The target is a polymerase beta nucleotidyltransferase domain-containing protein from the Parcubacteria group.

Target sequence: MEKKTKELTEKIIKEYSPEKIILFGSYAWGKPHKWSDIDLFIIKRSKKRRIERERDLRMKLFPAGVPLDILIYTPQEVKKRLDMEDFFINDIITKGKILYGK

Starting minibinder sequence: SAEERANFRRARRLARLFARGPEALALFRRSYEIQSAAFRRRGRPLSAEKFVPVFRETYREYRERQQ

Structure prediction before any mutation:
Amino acid sequence: MEKKTKELTEKIIKEYSPEKIILFGSYAWGKPHKWSDIDLFIIKRSKKRRIERERDLRMKLFPAGVPLDILIYTPQEVKKRLDMEDFFINDIITKGKILYGK
Amino acid sequence: SAEERANFRRARRLARLFARGPEALALFRRSYEIQSAAFRRRGRPLSAEKFVPVFRETYREYRERQQ
């Protein structure tokens, strides 16, 4: 599973050019099992709507070969969520495993 | 606690103004559980005032994915 995560990360960097990729959920903070989703939080500067961003990336990754949950936020959307005290997003940013970016 | 139940009911009532139906309710419950747990880990109560704006954004994202 770590090999699959690395492969996905490299493909996302190449095909999507995000600012940052963060692993969260069971593979980052819990005990994953073989049916667990890989949960990726991606920060990408974009003027597209969220659905368009997700669709674009999923098309480039198809077939992913693993259960994959993707959240794609712009830097401004991350700031908005942190400002309103969205502690789910805060946990991702502060406790997630940074796979790519600073 | 009675306060926690009142906060949940108030949040649900406010959320129903813009999010209705069984799928919206399921998303509301999951979102509320996630945020409530995160607030408890910080020793802070979750109020409708804190939750509803967050859920509104989450629900908006959900609806966009349905289009």

All structures and outcomes here are computed predictions, untested by experiment.

With Phe39Tyr/Val54Leu in place, the binder is predicted to outbind the starting design. On its second helix, Tyr39 still rests against target Phe87, and the added hydroxyl hydrogen-bonds to the backbone of target Glu85. On its third helix, the larger Leu54 keeps valine's contacts with target Met84 and Asp86. Either mutation could account for the gain, and both go forward as the working design.

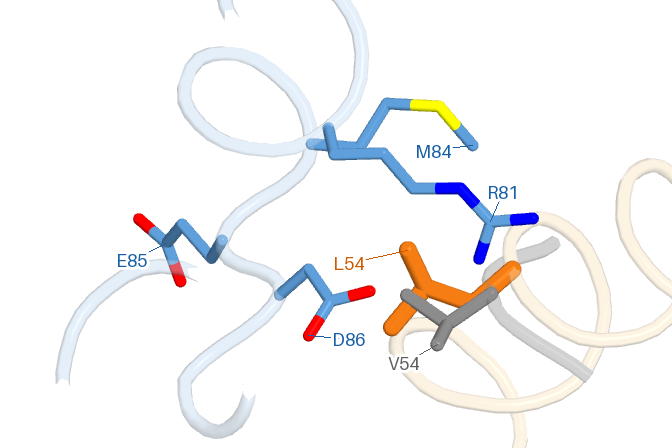
Val54Leu, with the old side chain in gray, the new one in orange, and target Arg81, Met84, Glu85 and Asp86 in blue. The close-ups each come from a single predicted structure, whose polar contacts are dashed; a bond that most other predictions lack is treated as absent in the text.

With Ile34Phe/Pro45Lys added, predicted binding stays about level. Ile34, on the binder's second helix, touches target Phe88, and the bigger phenylalanine ring also reaches target Phe24. Loop position 45 makes no lasting contact as either proline or lysine. The extra aromatic contact brings no net benefit in this pairing, so neither mutation is kept.

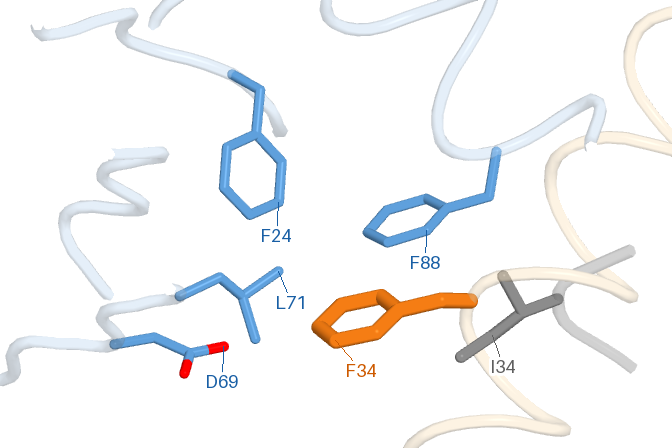
Ile34Phe beside target Phe24, Asp69, Leu71 and Phe88.

The binder is changed by Glu61Asp, with no net effect on predicted binding. This third-helix residue stops lying against target Arg50 but keeps its salt bridge to it, while binder Leu54 picks up contact with target Arg81. Charge may matter more here than length. The working design retains Glu61.

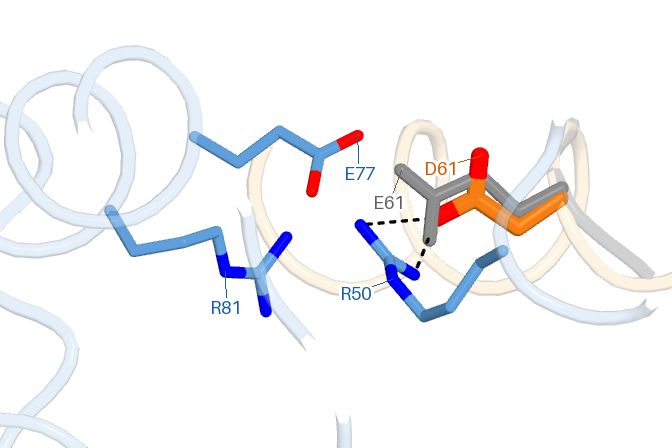
Glu61Asp with target Arg50, Glu77 and Arg81.

After Phe28Leu/Ile34Phe, modelled binding improves. Position 28, on the binder's second helix, has no regular partner before or after, and Phe34 meets target Phe88 as isoleucine does. The whole binder shifts, however. Its Arg30 gains a salt bridge to target Asp69 and a hydrogen bond to the backbone of target Ile70, and its Ala38 reaches target Phe88. In exchange, binder Gln35, Tyr39 and Arg44 give up polar links to target Phe87 or Glu85. The new seating may explain the gain, though neither mutation is tested alone. Both join the working design.

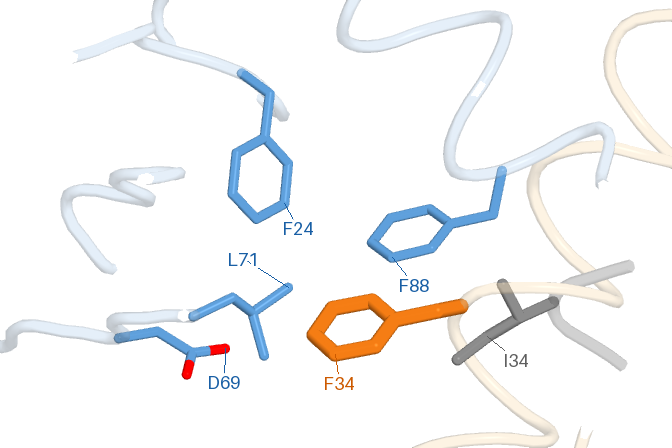
Ile34Phe among target Phe24, Asp69, Leu71 and Phe88.

Under Arg42Leu/Leu54Lys, interaction with the target is expected to be strongly disfavored. Arg42, on the binder's second helix, normally lies against target Phe87 and pairs with target Asp91, while Leu54 covers target Met84 and Asp86. The mutations remove one charge and put another into a partly greasy contact. No reliable bound structure emerges to show which matters more, and both are dropped.

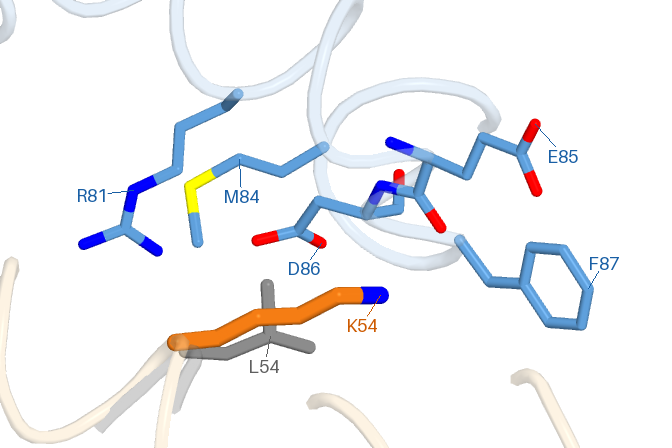
Leu54Lys overlaid on the working design's pose, with target Arg81, Met84, Glu85, Asp86 and Phe87.

With Arg44Ile/Glu61Arg in place, the binder is predicted to fall far short of the working design. Its loop residue Arg44 ordinarily touches target Phe87, and its Glu61 forms salt bridges with target Arg50 and Arg81. An arginine facing those arginines would plausibly be repelled, but the new complex is too uncertain to read, and Arg44Ile may contribute.

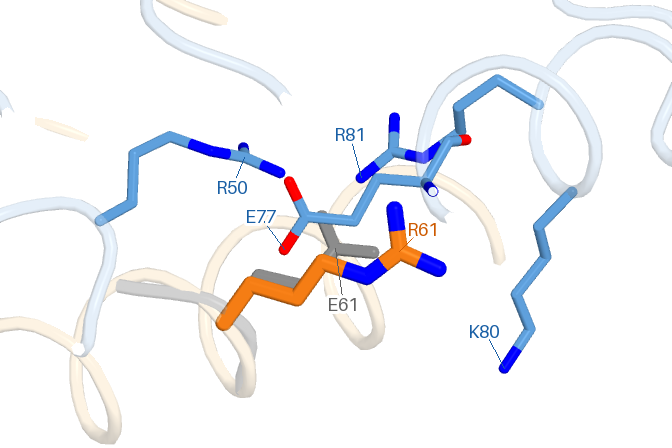
Glu61Arg superimposed on the working design's pose, near target Arg50, Glu77, Lys80 and Arg81.

With Arg42Met alone, predicted binding falls sharply. Methionine preserves the contact with target Phe87 but cannot form the salt bridge to target Asp91. The binder also moves, and its Arg30 loses hold of target Asp69 and Ile70. New contacts with target Glu85 and Ile51 do not compensate, suggesting that the charge at position 42 helps seat the binder.

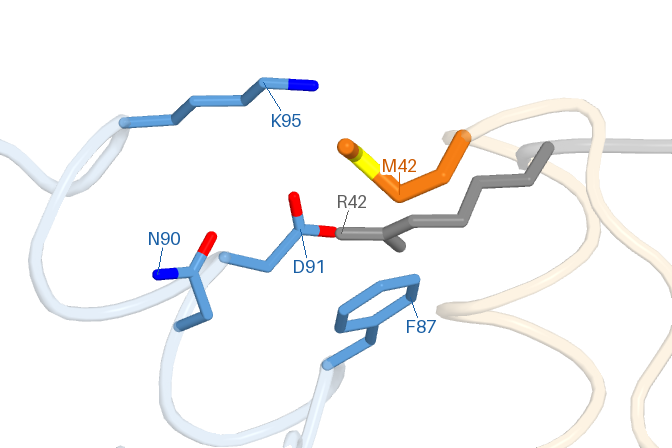
Arg42Met beside target Phe87, Asn90, Asp91 and Lys95.

The next design carries Tyr39Asn, and the predicted result is weaker binding. Asparagine still touches target Phe87, but a small polar amide is probably a poorer partner for that ring than tyrosine is. Binder Arg30 also loses its hydrogen bond to the backbone of target Ile70. Tyr39 stays.

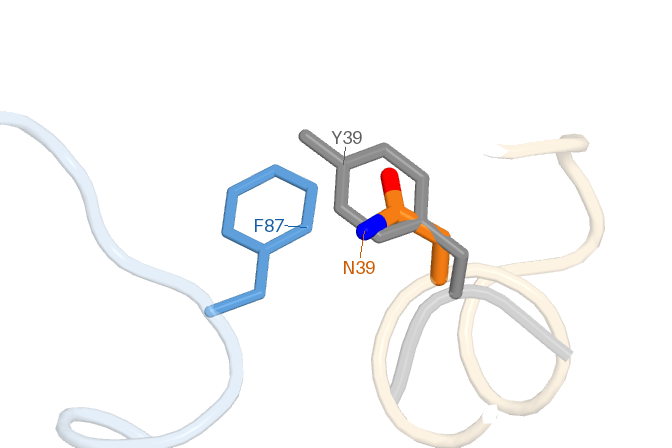
Tyr39Asn next to target Phe87.

After Ala38Leu/Glu61Leu, modelled binding deteriorates severely. Ala38, on the binder's second helix, tucks against target Phe87 and Phe88, where leucine may be too bulky. Leucine at position 61 cannot replace the salt bridges to target Arg50 and Arg81. Either could be responsible, and there is no trustworthy structure to consult.

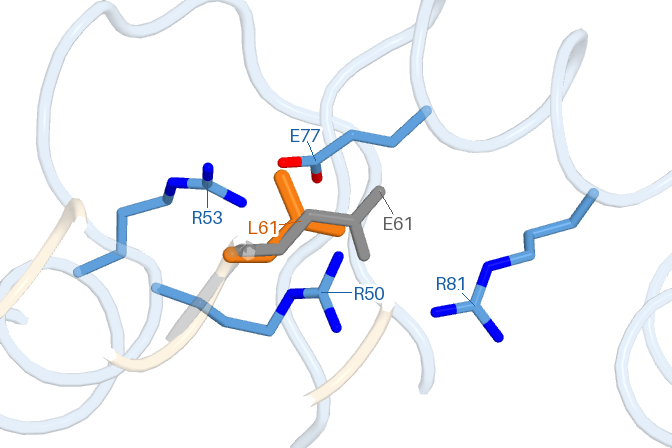
Glu61Leu placed on the working design's pose, with target Arg50, Arg53, Glu77 and Arg81.

Under Gln35Ile/Tyr62Ser, the interaction is expected to be disfavored. Gln35, on the binder's second helix, hydrogen-bonds to target Asp86. Tyr62, on the third, lies across target Arg50 and Ile51 and hydrogen-bonds to target Glu54. Isoleucine has no polar tip, serine lacks tyrosine's reach, and both only graze the target, so the loss could come from either site.

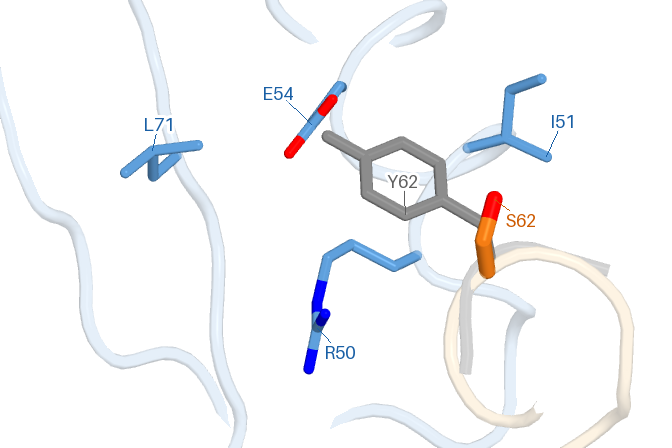
Tyr62Ser with target Arg50, Ile51, Glu54 and Leu71.

With only Arg42Leu in place, the binder is predicted to underperform the working design by a wide margin. It cannot be placed on the target with any certainty, so this mutation is damaging even without Leu54Lys. As with methionine, the missing salt bridge to target Asp91 is a likely cause.

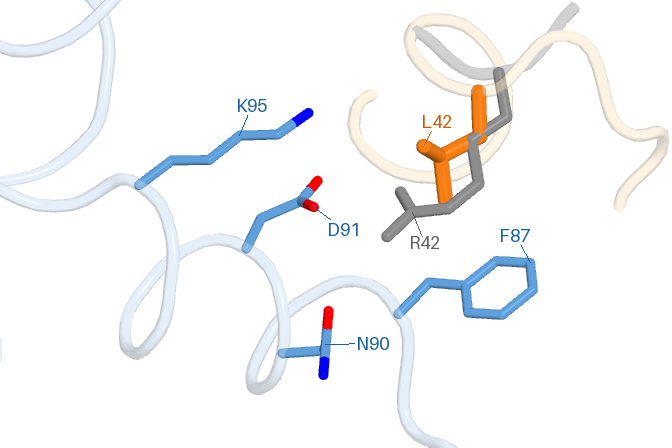
Arg42Leu overlaid on the working design's pose, near target Phe87, Asn90, Asp91 and Lys95.

With Arg42Met/Glu61Asn, computed binding drops steeply, and no convincing bound arrangement appears. Neutral side chains replace the binder's charged partners for target Asp91 at one site and target Arg50 and Arg81 at the other. Since Arg42Met is already very costly alone, this design says little about Glu61Asn.

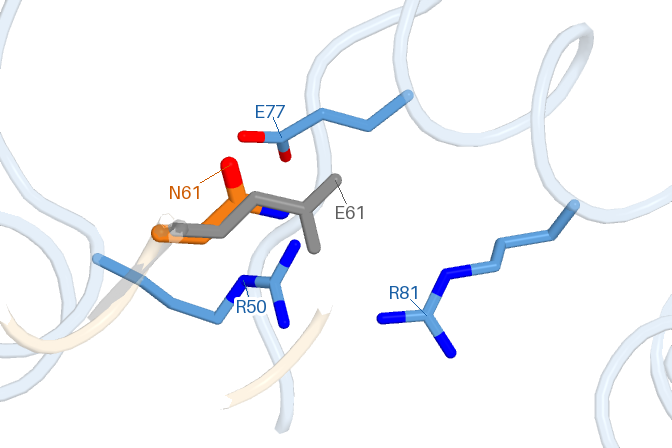
Glu61Asn superimposed on the working design's pose, with target Arg50, Glu77 and Arg81.

The binder is changed by Gln35Met, and what follows is a large predicted impairment. Methionine is close to glutamine in size, yet it loses the hydrogen bond to target Asp86 and merely brushes that residue and Phe88. Binder Tyr62 also loses its hydrogen bond to target Glu54. Position 35 seems to need its polar amide.

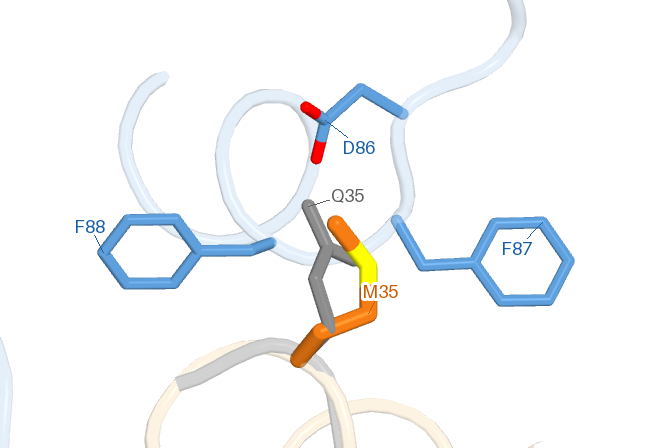
Gln35Met beside target Asp86, Phe87 and Phe88.

After Glu64Tyr, modelled binding weakens. This residue sits in the binder's final loop and only skims target Arg49 in either form, so its own contacts do not explain the result. Losing a negative charge near that arginine may matter, as may the disappearance of the hydrogen bond from binder Tyr62 to target Glu54.

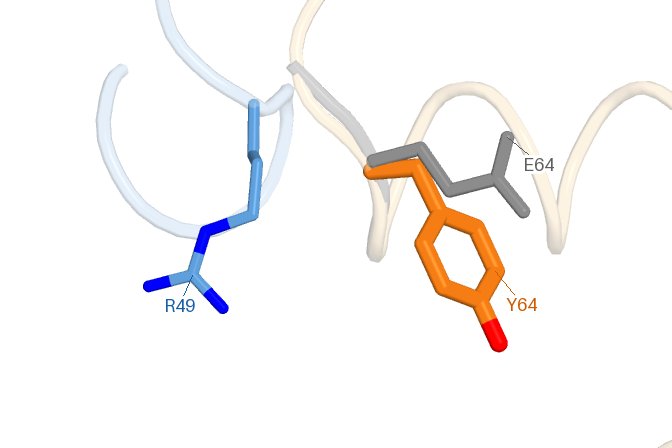
Glu64Tyr near target Arg49.

Under Arg30Glu, the interaction is expected to be heavily disfavored. From the binder's second helix, Arg30 forms salt bridges with target Glu54 and Asp69 and hydrogen-bonds to the backbone of target Ile70. Glutamate, presumably repelled by those acids, finds no stable partner. The binder shifts, regaining older links around target Glu85 and Phe87 while its Ala38 leaves target Phe88 and its Arg41 leaves target Trp29.

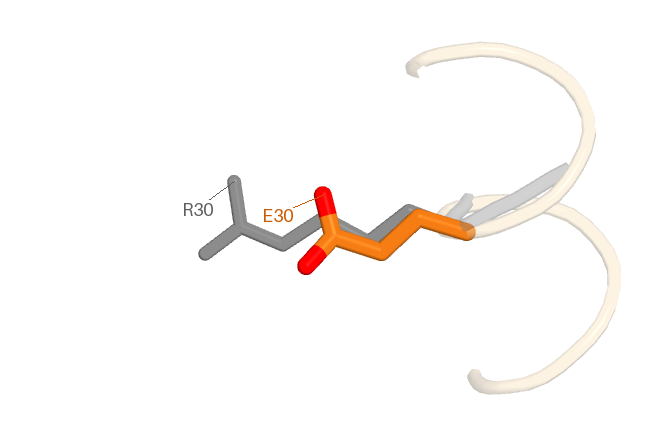
Arg30Glu with the earlier binder overlaid on the new pose, where no target residue is near enough to draw.

With Ser31Glu in place, the binder is predicted to outbind the working design, which has stood unchanged since Phe28Leu/Ile34Phe. Serine at this second-helix position makes no consistent contact, whereas the longer, charged glutamate forms a salt bridge with target Arg81. That attraction apparently outweighs the nearby negative charge of target Asp86. Binder Gln66 also settles against target Glu77, and the mutation is kept.

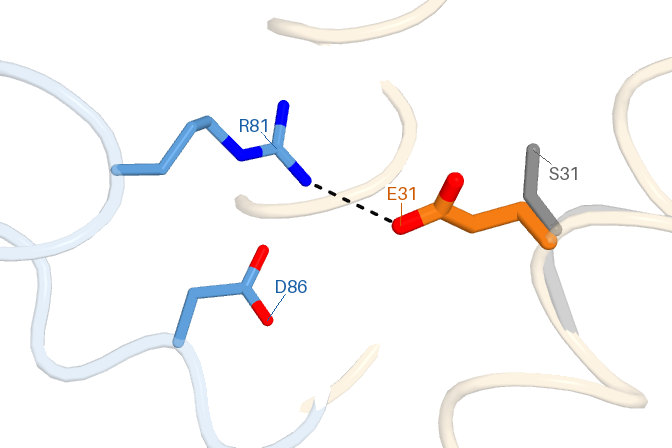
Ser31Glu with target Arg81 and Asp86.

With Arg42Val added to that design, predicted binding falls sharply. Short, branched valine has neither arginine's charge for target Asp91 nor its long stem to lay against target Phe87. The new contacts cannot be reliably modelled, but the result agrees with those for methionine and leucine. Arg42 stays.

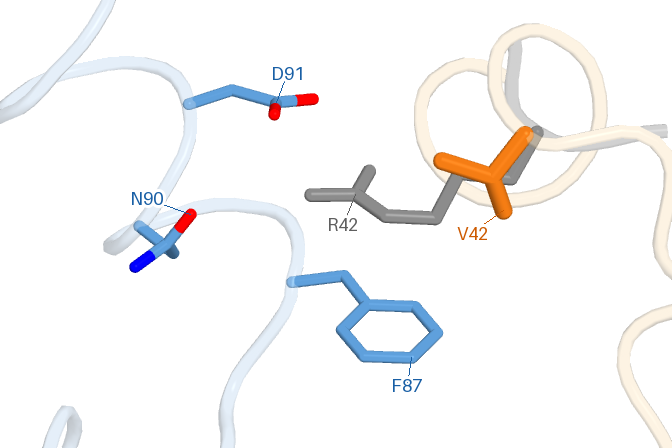
Arg42Val placed on the working design's pose, near target Phe87, Asn90 and Asp91.

The best design overall is Phe28Leu/Ser31Glu/Ile34Phe/Phe39Tyr/Val54Leu. Its interface is modelled with confidence, and it is predicted to bind far better than the starting design.

Final sequence: SAEERANFRRARRLARLFARGPEALALLRREYEFQSAAYRRRGRPLSAEKFVPLFRETYREYRERQQ

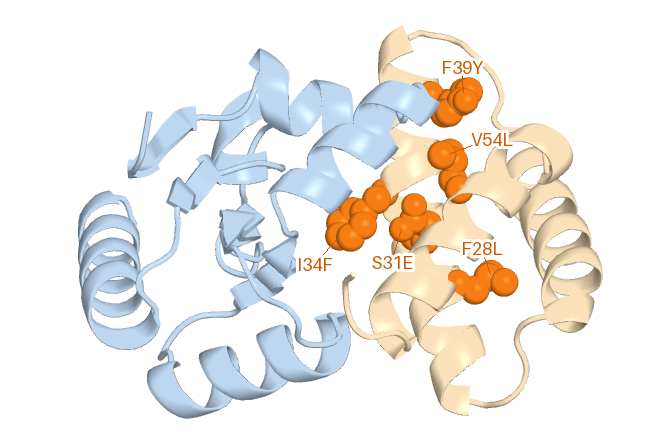
The final complex, with the target in pale blue, the binder in pale orange and the mutated side chains as orange spheres.

The predictions favor a binder that covers the target's Phe87 and Phe88 and surrounds them with matched polar partners. Single mutations give the clearest support to the binder's second helix: Arg42 for target Asp91, Arg30 for target Glu54 and Asp69, Gln35 for target Asp86, Glu31 for target Arg81, and an aromatic ring at position 39 for target Phe87.

Other preferences rest mainly on paired mutations and are less certain. They include Phe34 against target Phe24, Leu71 and Phe88, a small residue at binder position 38, Leu54 on target Met84, an acid at position 61 facing target Arg50 and Arg81, and Tyr62 reaching target Glu54. The models also prefer glutamate to tyrosine at binder position 64, despite its slight contact.

Above all, the predictions argue against reversing the charge of binder Arg30 or trading binder Arg42 or Gln35 for hydrophobic side chains, even ones of similar size.